Designing a nanobody against a STAS/SEC14 domain protein

The target, a STAS/SEC14 domain-containing protein from Archangiaceae: MLPDSSITFDDSHWPLRIVRFVGTPSSRQHEHYLETITTSLRRRERYVSVTDLTRVGLPTPEQRQRQVLWLQEHEGLIREVVLGMALVITSPDMRLSVSTVMHFKPLPVPYFVTAQEREAMGWAGARLEEQGLGLCPHEPKAGSGPRVASTSPR

The starting nanobody: QVQLVESGGGLVQAGGSLRLSCAASGFEFDDQLFAWYRQAPGKEREWVAAISSKGPKPRYADSVKGRFTISRDNAKNTVYLQMNSLKPEDTAVYYCNVVAGIFFWLFIFYWGQGTQVTVSA

Co-folded model of the target and the binder:
């Protein structure tokens, strides 16, 4: 059986959250994703996310509208709780298209875009250290990467 | 089928002007974001200017502020880049990018094939 779409969370290294997208999420998967994040926001559990978009599919118009409304509702909590977002994107065209979006609708939090998960992990770790939540060197994590990569797009 | 066609590139002397066009066809979105990027030989593609079909004023990279103007004609689905006071360092292939949507995983994007701009000293 071929893999279906998915959105998965790996919180095993909290306050580092890893989210992985494969394909275009179903409406149910998209709602579960939003509910999972909303729960963390309402508990004010501060974190940095690494989001793997290397295999993400195209969103539906309904998903875009739902996401916009959700962000408008939660922008204040996002600014308070989400300390940063690292995006892993291998397509150069997609990475630059993210930069185009950010010139007009920047994320309410610091962000970093890279083709390499290791760089995203390094950036996220540095972000946590800046906030006094640094990763313990002896704790398991998804891998070792460079400490700090390039900062936000210009 | 969605297409972006850049035009208006060419060879020009330093201090001169060029106007680039990016004609988009095959889609209609109410809230489109347009950008020009450029790639000089041996360098990474870099952002130059961006404009929304609605809302905020255009944005520019520091290196082109005051010299370049981005504009749009929504009826023609076309974006322009007026480049004045051109310098040899503006030499690059210029690419048009169109994004429909507002978030990196929840948007549709397109890129043109590029148009060459060469500025001689």
């Amino acid at each position: 059986m071929l893999p279906d779409s998915s959105i998965t969370f790996d919180d095993s290294h909290w306050p580092l959250r890893i989210v992985r997208f494969v394909g275009t999420p179903s409406s149910r998967q998209h709602e579960h994703y939003l509910e999972t994040i909303t729960t963390s926001l309402r508990r004010r559990e501060r974190y940095v996310s690494v989001t793997d978009l290397t295999r993400v599919g195209l969103p539906t118009p309904e998903q875009r509208q739902r996401q916009v409304l959700w962000l408008q509702e939660h922008e204040g909590l996002i600014r308070e709780v989400v300390l940063g977002m690292a995006l892993v994107i291998t397509s150069p065209d997609m990475r630059l298209s993210v930069s185009t979006v950010m010139h007009f609708k920047p994320l309410p939090v610091p962000y970093f875009v890279t083709a390499q998960e290791r760089e995203a992990m390094g950036w996220a770790g540095a972000r946590l250290e800046e906030q006094g939540l640094g990763l313990c060197p002896h704790e398991p994590k998804a891998g070792s990467g460079p400490r700090v990569a390039s900062t936000s797009p210009r | 089928q969605v297409q972006l066609v850049e035009s208006g590139g060419g060879l020009v002397q330093a201090g001169g002007s060029l106007r680039l066009s990016c004609a988009a066809s095959g889609f209609e979105f109410d809230d489109q974001l347009f950008a020009w990027y450029r790639q000089a030989p041996g360098k990474e593609r870099e952002w130059v200017a961006a404009i929304s079909s609605k809302g905020p004023k255009p944005r520019y990279a520091d290196s082109v502020k005051g010299r370049f103007t981005i504009s749009r004609d929504n009826a023609k689905n076309t974006v322009y880049l007026q480049m004045n006071s051109l310098k040899p360092e503006d030499t690059a292939v210029y690419y048009c990018n169109v994004v429909a949507g507002i978030f990196f995983w929840l948007f549709i994007f397109y890129w043109g094939q590029g148009t060459q701009v060469t500025v001689s000293a």

The site is mostly helical. The target's stretch from D93 to F104, rich in nonpolar side chains, meets the nanobody's framework and all three binding loops. The long CDR3 loop reaches on toward another target helix, carrying R64, Q67, V68 and L71, and toward the strand residues F21 and L87. Numbering runs sequentially along each chain, without an antibody scheme, and every edit is to the binder. All structures and outcomes here come from computation, and none has been measured.

1. What happens with F29→Y in CDR1 and F109→L in CDR3? The design ranks far lower, and both edits are dropped. The binder's F29 only grazes the target's R64, while its F109 rests against the target's D93, M94 and S97. Losing that broad ring may be the greater cost, but the variant has no reliable modelled placement, and the edits cannot be separated.

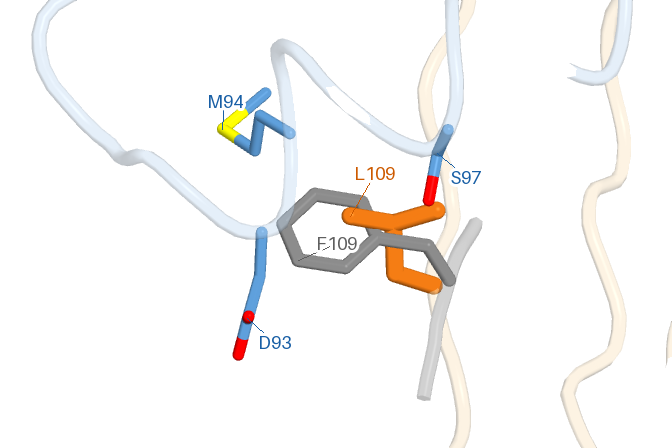
F109→L beside the target's D93, M94 and S97, with the old side chain gray, the new one orange and target residues blue. These views use one predicted model apiece and draw its polar contacts as dashes; the text follows the consensus of the predictions, so the two can differ.

2. How do V99→L and F103→H, both in CDR3, fare? The modelled interaction gets weaker, so the starting design stays. The binder's V99 fits against the target's S97, T100 and V101, and its F103 against the target's L71 and L107. Leucine could crowd the helix, and histidine is a polar partner for two leucines, but the variant's position is too uncertain to confirm either idea.

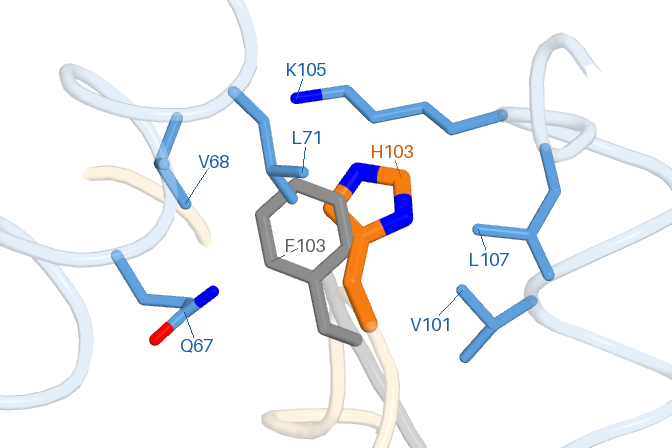
F103→H among the target's Q67, V68, L71, V101, K105 and L107.

3. What about P56→M in CDR2 with I102→G in CDR3? The pair is expected to enhance affinity and is carried forward. Methionine touches the target's F104, as proline does. Isoleucine barely reaches the target's V101 and K105, and glycine instead lies faintly against R64 and V68. Nearby, the binder's F103 gains the target's K105, and the target's H30 passes from the binder's W105 to its L106. A more flexible loop may settle better, though neither edit is tested alone.

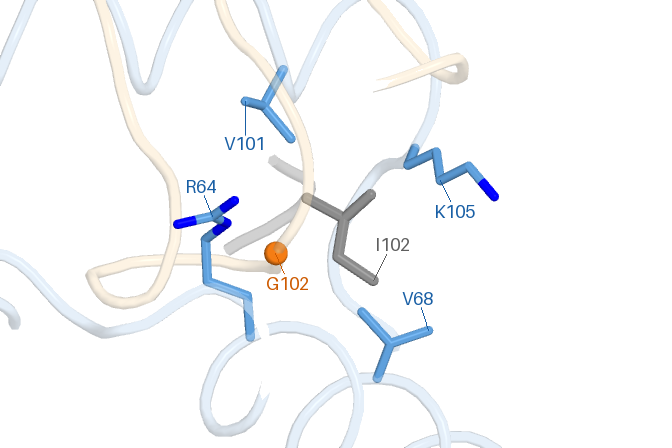
I102→G near the target's R64, V68, V101 and K105.

4. What comes of A100→Y and G102→E in CDR3? The design ranks about level with the best design so far, and neither edit is kept. Tyrosine, like alanine, only brushes the target's R64. Glutamate leans on the target's V68 but forms no salt bridge, and the neighboring contact shifts of round 3 reverse. These positions seem to have room for larger side chains without rewarding these particular ones.

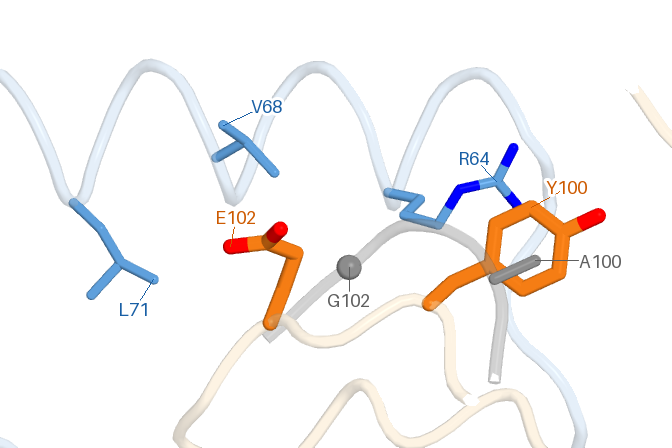
G102→E and A100→Y with the target's R64, V68 and L71.

5. What does L33→F do in CDR1? Predicted affinity is essentially unchanged, and leucine stays. The ring keeps leucine's contacts with the target's V101 and F104 and adds K105, which the binder's F103 gives up amid small CDR3 shifts. Either nonpolar side chain appears to cover this patch adequately.

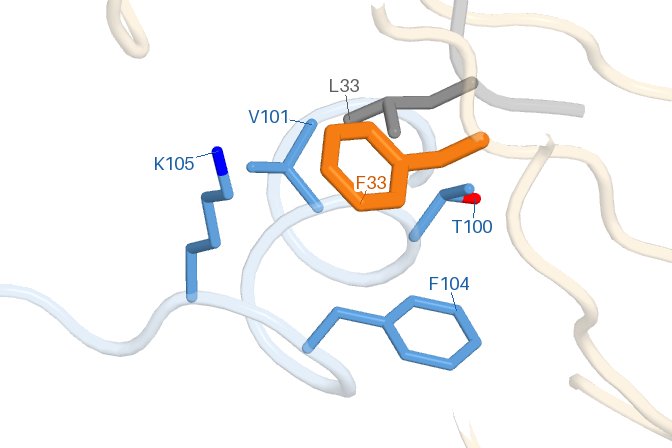
L33→F beside the target's T100, V101, F104 and K105.

6. How does F104→G in CDR3 turn out? It is expected to reduce affinity sharply and is discarded. The binder's F104 sits among the target's M85, L87, M102 and L107, a wholly nonpolar cluster. Glycine has no side chain to bury there, which probably explains why the variant finds no dependable placement.

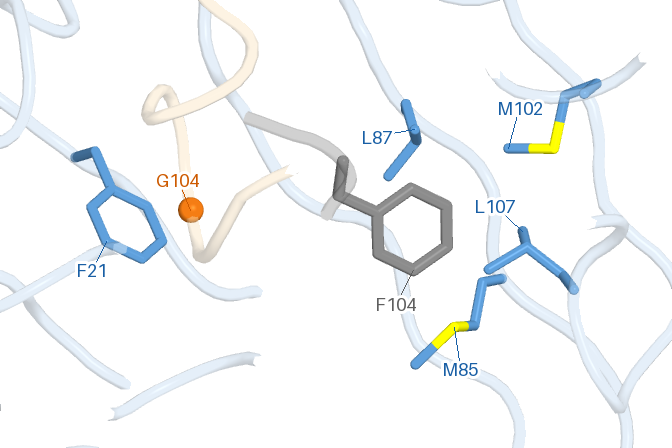
F104→G, laid onto the earlier design's pose, with the target's F21, M85, L87, M102 and L107.

7. And L33→Q in CDR1? The modelled interaction gets much weaker, so leucine is retained. It covers the target's V101 and F104, which offer an amide no side-chain hydrogen bonds. That mismatch may matter with the rest of the binder as it stands, but the variant cannot be placed with confidence, so the cause is uncertain.

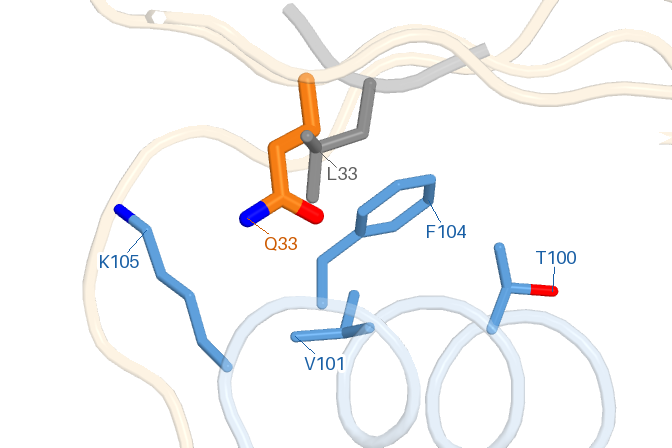
L33→Q near the target's T100, V101, F104 and K105.

8. What is the effect of A50→M in CDR2? This design ranks far lower and is set aside. Alanine touches the target's F104, and methionine reaches both F104 and H103. The binder's L33 also gains the target's T100, while its L106 loses H30. These contacts do not account for so large a drop; perhaps the longer side chain crowds a space that suits alanine.

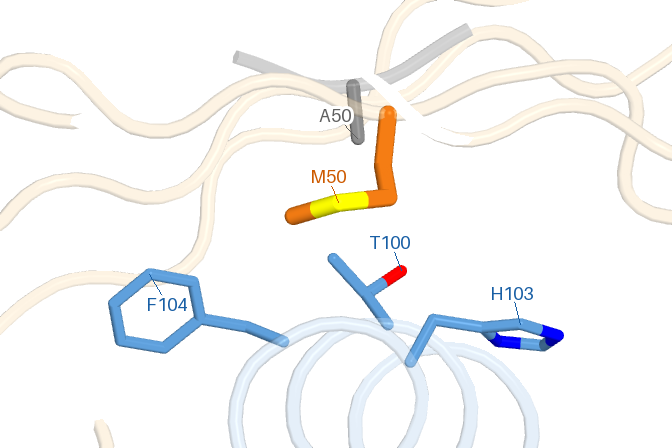
A50→M against the target's T100, H103 and F104.

9. Where do N97→Q and L106→E in CDR3 lead? They are expected to reduce affinity greatly, and neither is adopted. The binder's N97 hydrogen-bonds to the target's S97 and T100, whereas the longer glutamine keeps only S97. Glutamate retains leucine's contacts with the target's P59 and Q67 and trades H30 for R64, without a salt bridge. The binder's A35 also loses the target's T100, and its Y37 loses backbone hydrogen bonds to L96 and T100. Despite some new contacts, the fit along this helix seems disturbed.

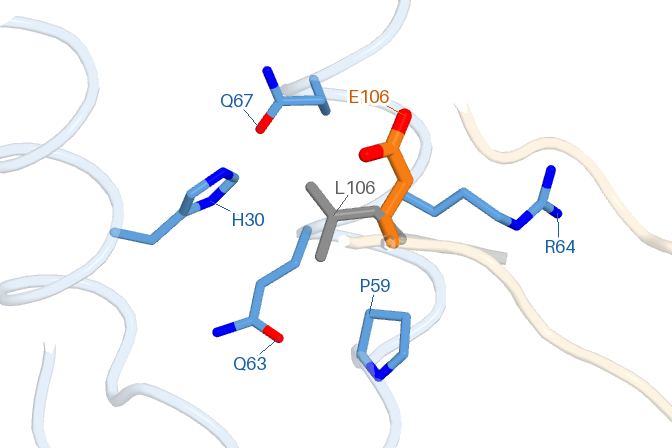
L106→E among the target's H30, P59, Q63, R64 and Q67.

10. What about N97→L with F107→D, also in CDR3? The design ranks lower, and both edits are left behind. Leucine touches the target's T100 but cannot make asparagine's hydrogen bonds. The binder's F107 lies against the target's S97 and V98, which aspartate merely skims. The binder's Y37 and W111 also lose hydrogen bonds to the target's backbone. Either the lost polar pairing or a charge beside nonpolar surface could be responsible.

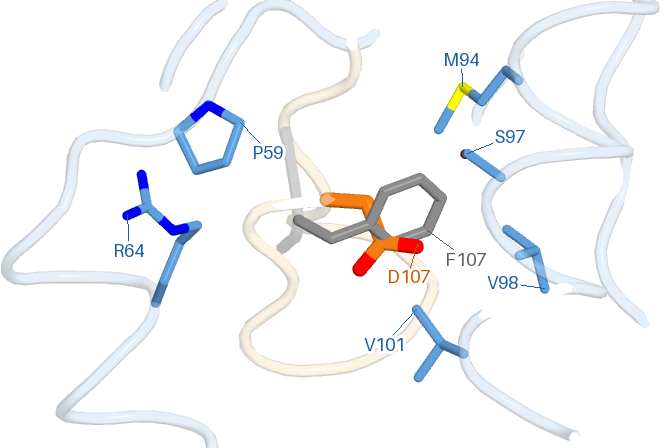
F107→D near the target's P59, R64, M94, S97, V98 and V101.

11. How does F104→Y in CDR3 compare? The modelled interaction holds about steady, and phenylalanine stays. Tyrosine still meets the target's M102 and L107 but no longer M85 or L87. Set beside round 6, this suggests that nonpolar bulk matters here more than the exact contacts.

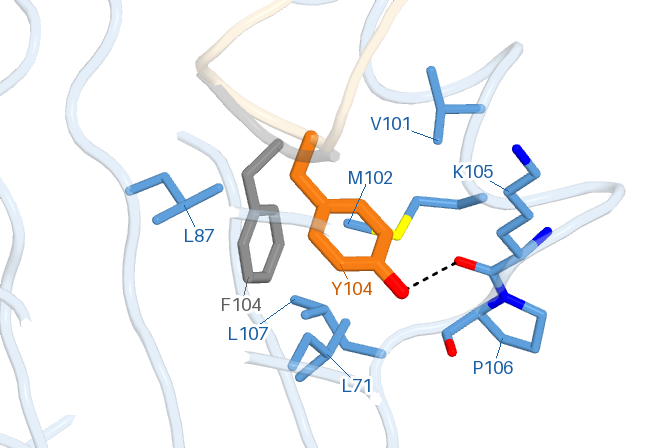
F104→Y among the target's L71, L87, V101, M102, K105, P106 and L107.

12. What follows from F29→D in CDR1? The modelled interaction gets stronger, and the edit joins the best design so far. Phenylalanine by now rests against the target's P61 and R64, while aspartate forms a salt bridge with R64. With no other edit involved, pairing with the arginine's positive charge is the likely source of the gain.

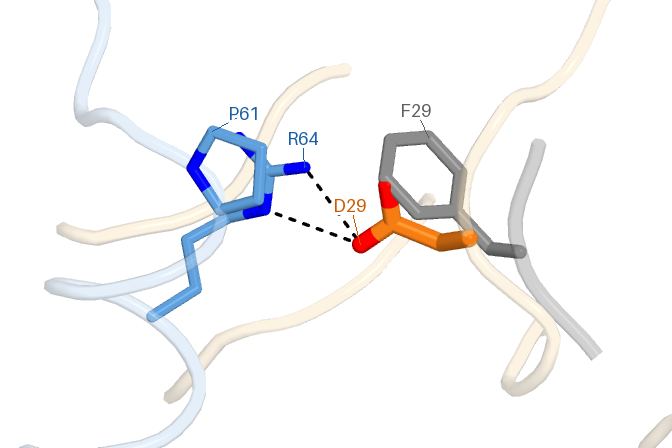
F29→D beside the target's P61 and R64.

13. How do S52→A in CDR2 and F104→L in CDR3 fare? The ranking hardly moves, so neither is kept. Alanine touches the target's F104, just as serine does. In CDR3, leucine meets the target's L87 in place of phenylalanine's M85, M102 and L107. The binder's W105 and F107 pick up nonpolar contacts, while its D31 loses a salt bridge to the target's K105. Gains and losses may cancel, with leucine supplying enough bulk.

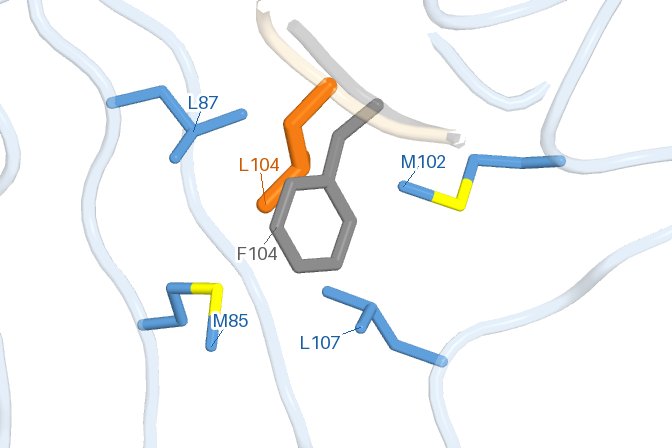
F104→L with the target's M85, L87, M102 and L107.

14. What happens with F103→I and W105→F in CDR3? Together they are expected to enhance affinity, and both are carried forward. Isoleucine keeps the target's L71 and K105, releases L107 and adds Q67 and V68. Phenylalanine keeps tryptophan's contacts with the target's F21 and L53, exchanging Y33 for T51 and L87. The backbones of the binder's G101 and G102 gain hydrogen bonds to the target's R64 and K105, respectively. Smaller, still nonpolar side chains may let the loop seat more closely, though the credit belongs to the pair.

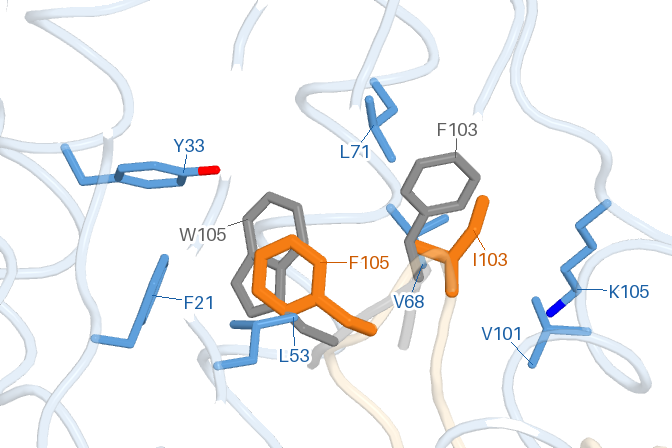
W105→F and F103→I among the target's F21, Y33, L53, V68, L71, V101 and K105.

15. What comes of A35→D in CDR1 and L106→D in CDR3? The design ranks far lower, has no trustworthy placement and is dropped. The binder's A35 sits against the target's T100, and its L106 against P59 and Q67. Burying a charge at either spot could be costly. Round 9 also puts an acid at binder position 106, but neither round isolates it.

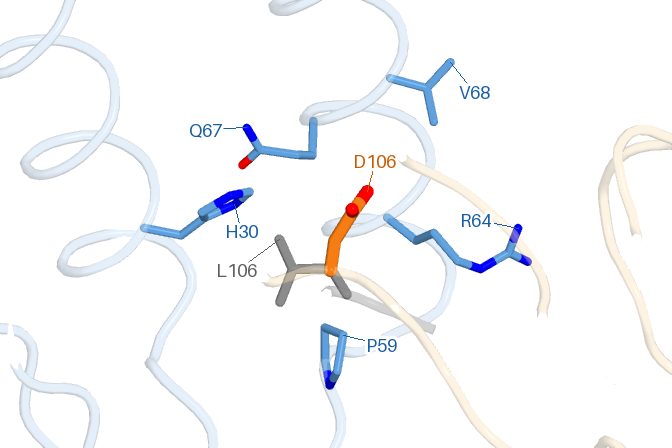
L106→D near the target's H30, P59, R64, Q67 and V68.

16. What does L33→Q in CDR1 do alongside G101→D in CDR3? Predicted affinity stays about the same, and the edits are not retained. Glutamine keeps leucine's contact with the target's F104 but loses V101. Aspartate preserves glycine's backbone hydrogen bond to the target's R64 and adds a salt bridge to it. That bridge may offset the cost of glutamine seen in round 7, or the edits adopted since may make glutamine easier to tolerate.

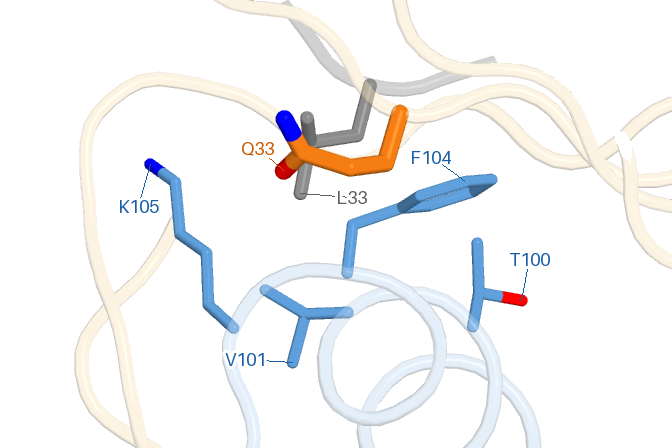
L33→Q beside the target's T100, V101, F104 and K105.

The best design overall comes from round 14 and carries F29→D, P56→M, I102→G, F103→I and W105→F. It ranks far higher than the start, and its interface is predicted with confidence.

Its sequence is: QVQLVESGGGLVQAGGSLRLSCAASGFEDDDQLFAWYRQAPGKEREWVAAISSKGMKPRYADSVKGRFTISRDNAKNTVYLQMNSLKPEDTAVYYCNVVAGGIFFLFIFYWGQGTQVTVSA

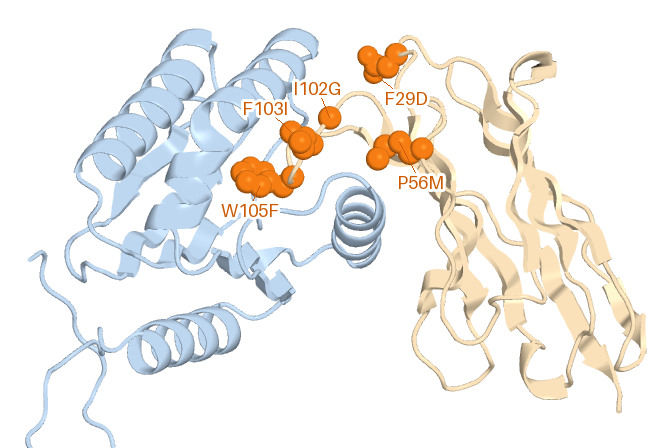
The whole final complex, with the target pale blue, the binder pale orange and side chains that differ from the start as orange spheres.

What does this target want from a binder? The predictions favor a nonpolar CDR3 tip, with isoleucine at binder position 103 against the target's V68 and L71, and phenylalanine at 105 against its F21, L53 and L87. Binder position 104 needs bulk: phenylalanine, tyrosine and leucine all appear to serve, while glycine does not. At the edge, the predictions favor aspartate at binder position 29, paired with the target's R64, and the binder's D31 likewise pairs with K105.

Along the target's D93 to F104 helix, they favor a small residue at binder position 50 and leucine or phenylalanine at 33, where glutamine is a risk that depends on context. The binder's Y37, R45, W47, R59 and W111 also hold this helix in the model, though no round edits them. Paired edits suggest, less firmly, keeping the binder's hydrogen-bonding N97 and nonpolar V99 and F109, and avoiding histidine at 103 and acids at 35, 106 and 107. Overall, the predictions favor negative charge where it can meet a positive partner, and well-fitted nonpolar side chains over the hydrophobic surface.